The starting design was a 92-residue minibinder that laid a short strand against its target, a bacterial PIN domain ribonuclease of the VapC toxin family, with helices packed alongside.

Target sequence: MILLDTHVLVWWAGGDIQKLSEQASRALAAAQDDGRIYVSAISAWEIAALVARGRIGLALEPQAWLDEVGRSKAVEFVPLDNSIAVQSTRLPGDFHKDPADRFIVATSRHIGVPVVTADDKILHYEHVRTIW

Starting binder: QDDYDAFASANAFNFARLINKRARNRKKPDERPLLIFVFDMESLRKFAKKPEGREKLRRLERYLERMVKEIESPAIRRAIRRILRILREVLQ

In silico complex, binder last:
């Protein structure tokens, strides 16, 4: 079972598999077959923001795109409940202040699964498990 | 080679391949890869700045304009029209 950061979700769903590391690709394949692929609700916000800024283009409206991604049996969206929101402000050690990264890390810690990410700031954070 | 690598994250030609496969296959393949398709807009704009890239995108535009008339699925037609809008914006 794994949790995706937003860029990995976009690369994987969009079929841009050459941007995925070999280890990330194996983890995604394994989770798709026998596990669960978690996605934070904060990634829904990030994708909508990227579309609004013209950074990515989607074949569907952002809401419909997210709904279609979530129709996969392996994929589960994790809501930002009060517990995860509070934990995101209490991450141990030093971690940068970006709210989306803090929510993703807090979600990973809360549900006990590693984050699949290429982001050096998350990869170098000592209090979260990562795959890359 | 670098032009293809710069455009590799923009899946426009994979979209065209999926459309062509569906048009030629009487069985209806899974529509989801077409519906969840994503462009990296910076890569697409960089590709469009080069004459070769611009020409390839114009050919893709004409191909999709023909395919939208041939595809029966309303959902796929809507996706093609949205992709066409993105291509036209980039080609301005």
């Amino acid at each position: 079972m794994i949790l995706l950061d937003t860029h990995v979700l976009v690369w994987w769903a969009g079929g841009d598999i050459q941007k995925l590391s070999e280890q990330a690709s194996r983890a995604l394949a394994a989770a798709q077959d026998d596990g669960r692929i978690y996605v934070s609700a904060i990634s829904a916000w990030e994708i909508a923001a990227l579309v609004a800024r013209g950074r990515i283009g989607l074949a569907l409206e952002p809401q419909a795109w997210l709904d279609e991604v979530g129709r996969s049996k392996a994929v589960e969206f994790v809501p930002l409940d009060n517990s995860i929101a509070v934990q995101s402000t209490r991450l141990p050690g030093d971690f940068h202040k970006d709210p989306a990264d803090r929510f993703i890390v807090a979600t990973s810690r809360h549900i006990g699964v590693p984050v699949v990410t290429a982001d050096d700031k998350i990869l170098h954070y000592e209090h979260v498990r990562t795959i890359w | 080679q670098d032009d293809y690598d710069a455009f590799a994250s923009a899946n426009a030609f994979n979209f065209a391949r999926l459309i062509n496969k569906r048009a030629r296959n009487r069985k209806k393949p899974d529509e989801r890869p077409l519906l969840i398709f994503v462009f990296d807009m910076e890569s697409l704009r960089k590709f469009a700045k080069k004459p070769e890239g611009r020409e390839k995108l114009r050919r893709l535009e004409r191909y999709l304009e023909r395919m939208v008339k041939e595809i029966e699925s309303p959902a796929i037609r809507r996706a093609i029209r949205r992709i066409l809008r993105i291509l036209r914006e980039v080609l301005q």

All structures and binding changes described here were computed, and none was observed experimentally.

Binder residues F37, F39 and M41 made backbone hydrogen bonds with target A59, G57 and R55, while binder V38 rested on target G14, L58 and W65. From the binder's second helix, I36 packed against target A13, W65, E68 and V69, and R32 formed a salt bridge with E68. From its fifth helix, R82, I83 and I86 covered the target stretch from G57 to E61. Each variant was compared with the parent sequence, meaning the best design up to that point, and every mutation was in the binder.

R32->K was expected to leave the strength of the complex about the same. Arginine, in the second helix, had bridged to target E68 and packed against E68 and R71. Lysine still lay against E68 but hydrogen-bonded to its backbone instead. Another long, positive side chain apparently served as well, and the parent sequence stood.

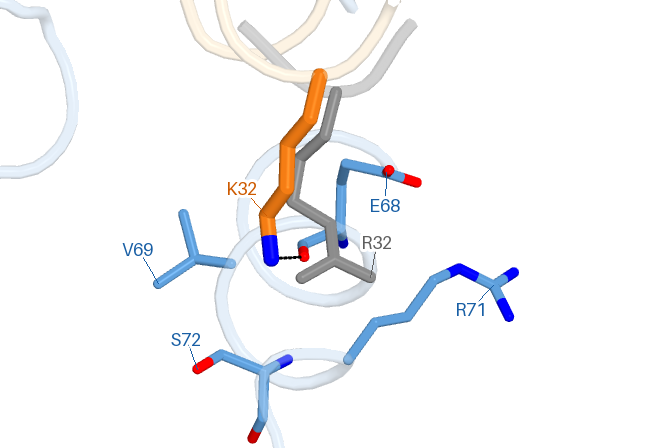
R32->K, with the old side chain in gray, the new one in orange, and target E68, V69, R71 and S72 in blue. Throughout, dashed lines are the polar contacts of just the one model drawn; a bond that most other predictions lack is treated as absent in the text.

With R32->E, binding was predicted to be poorer. Glutamate found no stable partner, plausibly because it brought a negative charge toward target E68. Nearby contacts also disappeared, including the backbone bond from binder F37 to target A59.

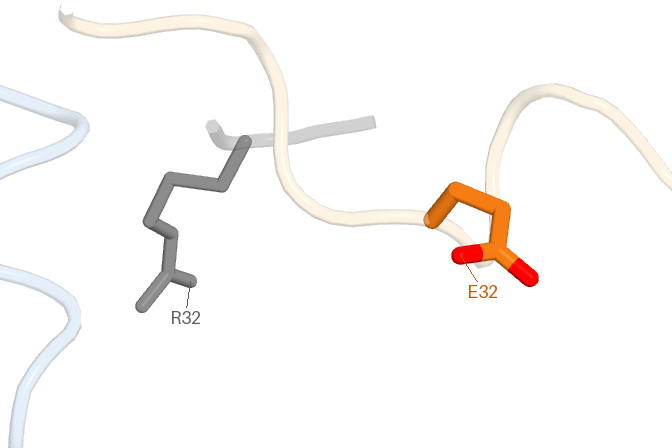
R32->E, with the old binder overlaid on the new pose and no target residue near enough to draw.

The F39->D variant lost a great deal of predicted strength against the parent sequence. F39, in the binder's strand, had been bonded to target G57 through its backbone, but with aspartate the complex could not be placed reliably. Aspartate is charged and a poor strand former, so it may have unsettled the pairing. Even a residue that binds through its backbone can depend on its side chain.

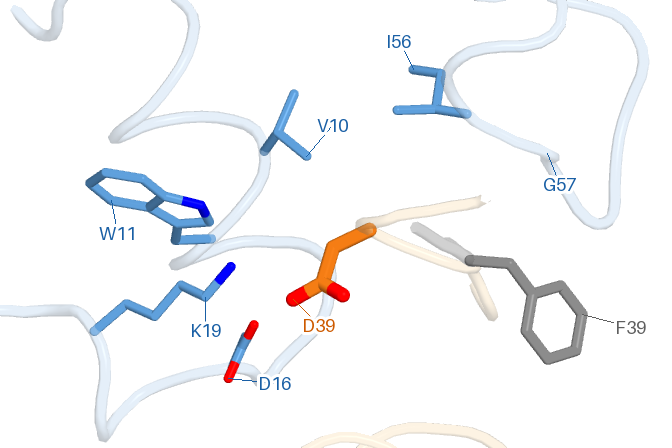
F39->D overlaid on the earlier pose, with target V10, W11, I56 and G57 among the residues drawn.

Relative to the parent sequence, R32->I made the modelled interaction weaker. The salt bridge was gone, and isoleucine only grazed target E68. Taken with lysine and glutamate, this suggested that position 32 needed both reach and a positive, hydrogen-bonding tip.

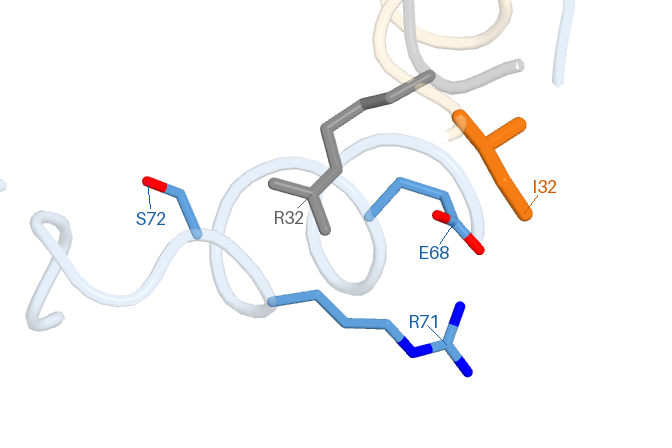
R32->I beside target E68, R71 and S72.

In silico, F37->L did not appreciably alter affinity. This loop residue, just before the binder's strand, kept its backbone bond to target A59 with either side chain. The aromatic ring therefore seemed dispensable, though leucine offered no reason to replace it.

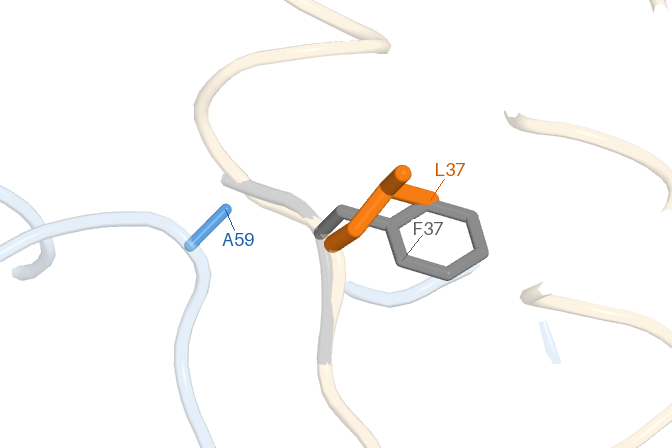
F37->L beside target A59.

In a word, the prediction for R82->I was worse. From the fifth helix, arginine had formed a salt bridge with target E61, hydrogen-bonded to the backbone of L58 and packed along A59, L60 and E61. Isoleucine retained only the packing on A59 and L60, which probably could not make up for the two polar links.

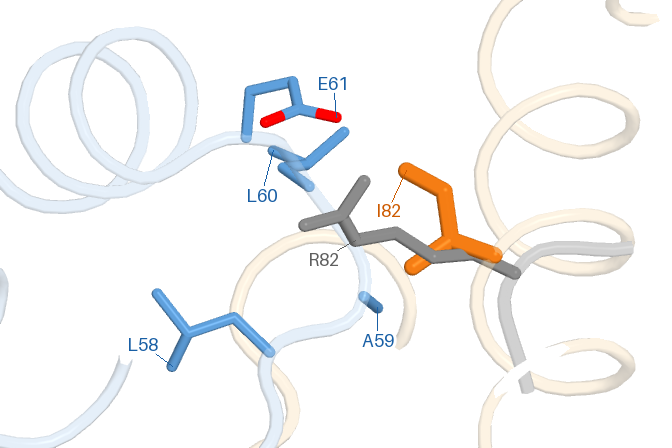
R82->I with target L58, A59, L60 and E61.

I36->V was expected to leave the complex about as strong as before. Valine, one carbon smaller, no longer reached target A13, but it kept the packing on W65, E68 and V69 and the backbone bond to W65. The contact with A13 thus appeared to matter little, and isoleucine stayed for the time being.

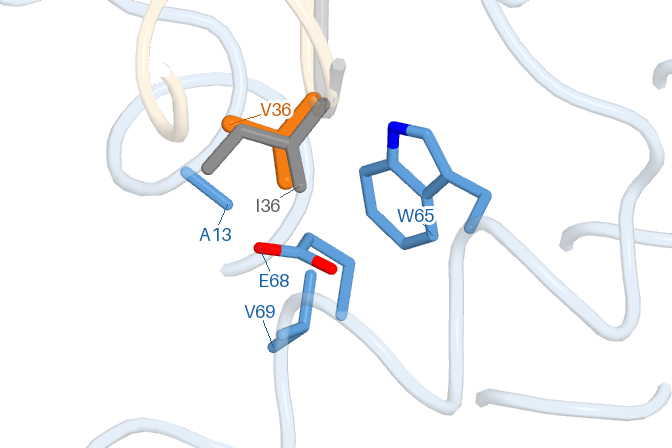
R45 is not drawn.

With R45->P, binding was likely to be poorer. Arginine, in the third helix, had hydrogen-bonded to the backbone of target G54, whereas proline made no lasting contact. A new salt bridge between binder E42 and target R55 did not rescue the variant. Because proline also tends to disrupt helices, the lost bond and a distorted helix were both possible causes.

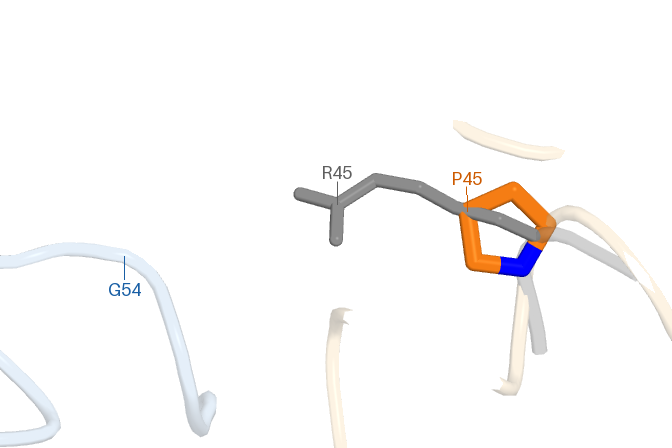
R45->P near target G54.

The N11->L variant roughly kept the predicted strength of the parent sequence. Asparagine, in the first helix, had only brushed target G14, and leucine had no consistent contact. A hydrophobic side chain at this fringe evidently found nothing to hold.

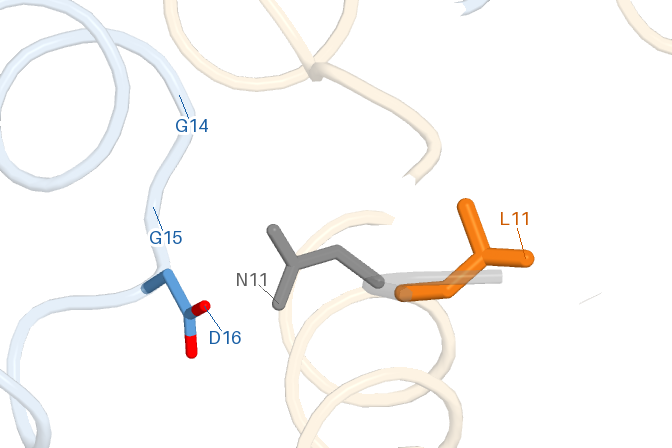
N11->L near target G14, G15 and D16.

Relative to the parent sequence, I36->L made the modelled interaction stronger. Leucine met the same target residues as isoleucine, A13, W65, E68 and V69, and kept the backbone bond to W65. Binder V38 gained a contact with target V10, but that had also happened in variants that did not improve, so the contacts alone did not explain the gain. Leucine branches farther from the backbone than isoleucine or valine, and may have suited the helix or this patch better. The mutation was carried into a new parent sequence.

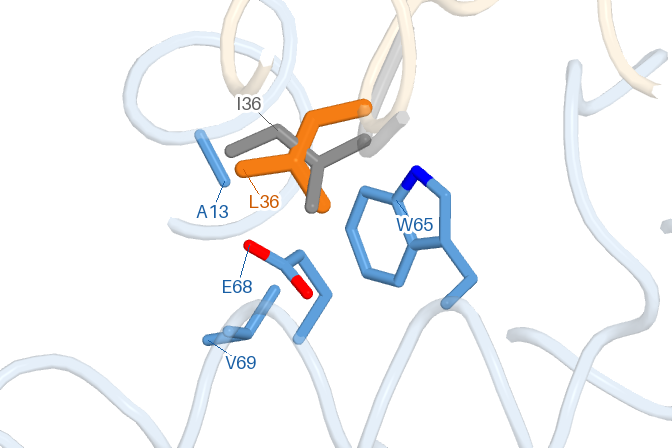
I36->L against target A13, W65, E68 and V69.

In silico, L35->Y lowered affinity. In the new parent sequence, this second-helix leucine packed on target L60. Tyrosine touched both L60 and E68, but the backbone bond between binder F37 and target A59 was lost. The bulkier ring may have nudged the neighboring backbone out of position.

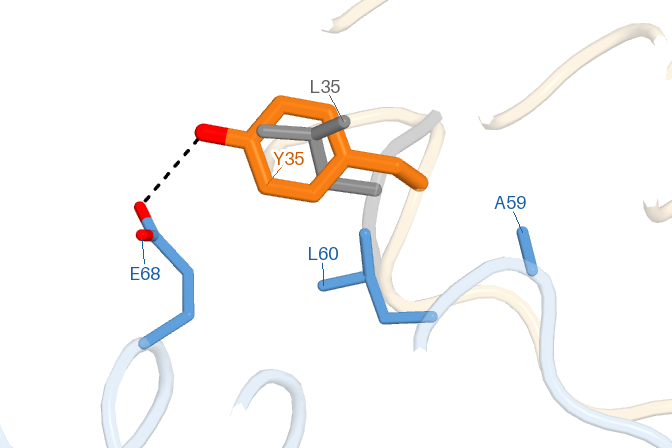
L35->Y with target A59, L60 and E68.

Summed up in a word, the prediction for E42->D was neutral. Glutamate, in the third helix, had only just reached target R55, while aspartate formed a salt bridge with it. Such a bridge can add little when water competes for both charges, which may have been the case here. Glutamate was retained.

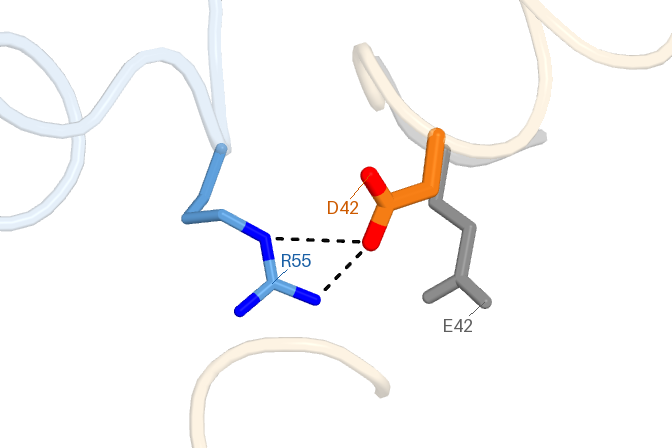
E42->D beside target R55.

I86->H was expected to strengthen the complex. Isoleucine, in the fifth helix, had simply packed on target G57. Histidine kept that contact and added a hydrogen bond to the backbone of L58, so a polar ring probably suited this accessible piece of backbone better than a plain hydrocarbon. Binder E42 also gained a salt bridge to target R55, while binder L36 lost touch with A13 and V69, and binder A79 with A59. H86 joined L36 in the parent sequence.

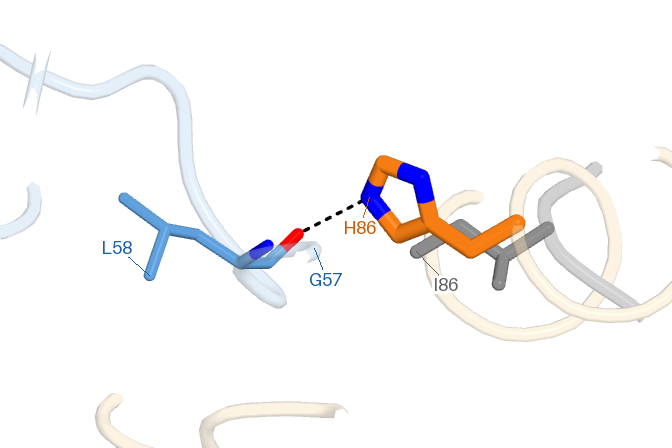
I86->H with target G57 and L58.

With N20->R, binding was likely to be comparable. Neither side chain at this first-helix position held a contact with the target, so the added charge seemed to have no partner.

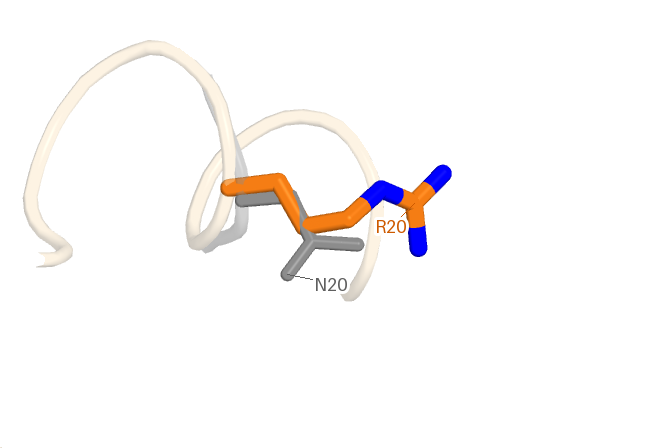
N20->R, with no target residue near enough to draw.

The F13->P variant lost much of the parent sequence's predicted strength. Phenylalanine had made no persistent contact with the target, and proline only skimmed target D16 and Q18, while binder F39 stopped packing on target G57. Those changes seemed too small for so large a drop. More likely, proline disturbed the first helix or removed a ring that supported the binder's fold.

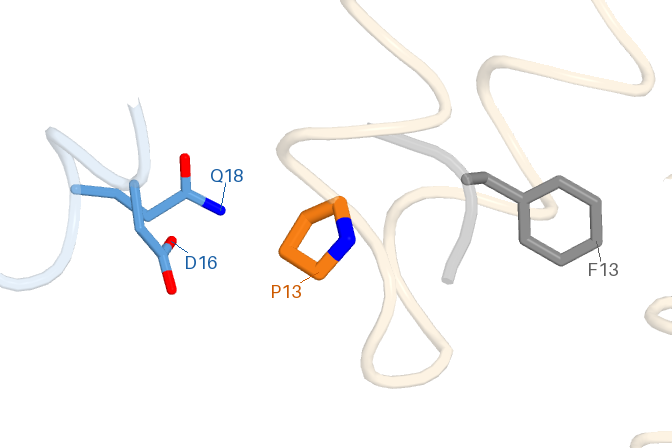
F13->P, with the old binder overlaid on the new pose and target D16 and Q18 drawn.

Relative to the parent sequence, D3->Y made the modelled interaction neither clearly stronger nor weaker. Near the start of the first helix, neither aspartate nor tyrosine engaged the target steadily, and the mutation was not kept.

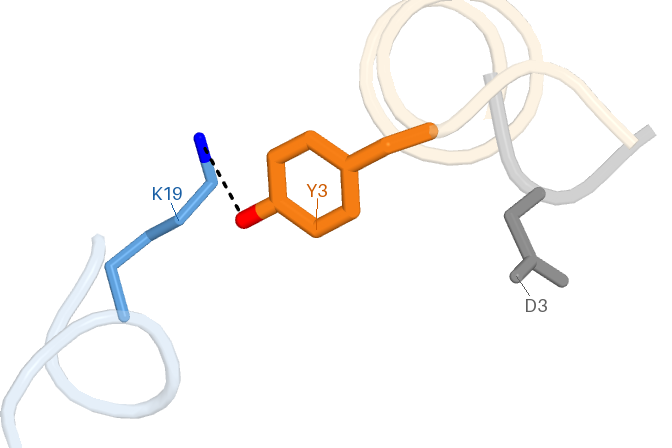
D3->Y near target K19.

The best design overall was I36->L/I86->H. It was predicted to bind far better than the starting design, with a confidently modelled interface.

Final binder: QDDYDAFASANAFNFARLINKRARNRKKPDERPLLLFVFDMESLRKFAKKPEGREKLRRLERYLERMVKEIESPAIRRAIRRILRHLREVLQ

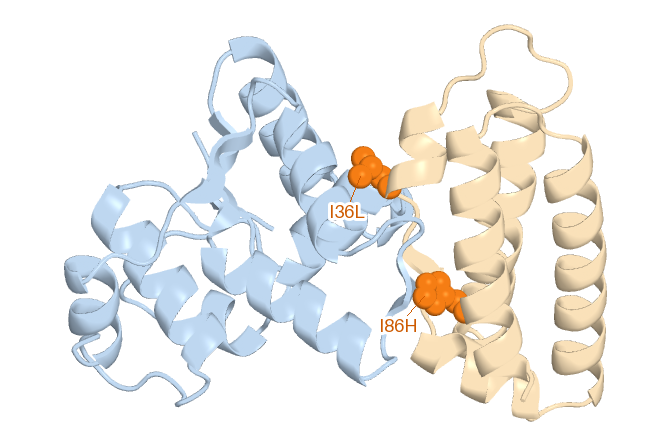
The final complex, with the target in pale blue, the binder in pale orange and the mutated side chains as orange spheres.

For this target, the predictions favored a binder whose residues 37, 39 and 41 paired through their backbones with target A59, G57 and R55, with phenylalanine or leucine at 37 and phenylalanine kept at 39. Hydrophobic side chains carried the packing: binder L35 on target L60, V38 on V10, I56, L58 and W65, and position 36 on W65, where leucine did best. Polar groups secured the edges, with arginine or lysine at binder 32 facing target E68, arginine at 82 facing E61, arginine at 45 reaching the G54 backbone, and histidine at 86 reaching the L58 backbone. The predictions went against acidic residues at 32 or 39, isoleucine in place of R32 or R82, tyrosine at 35, and proline at the helical positions 13 and 45, while the substitutions tried at 3, 11, 20 and 42 made little difference.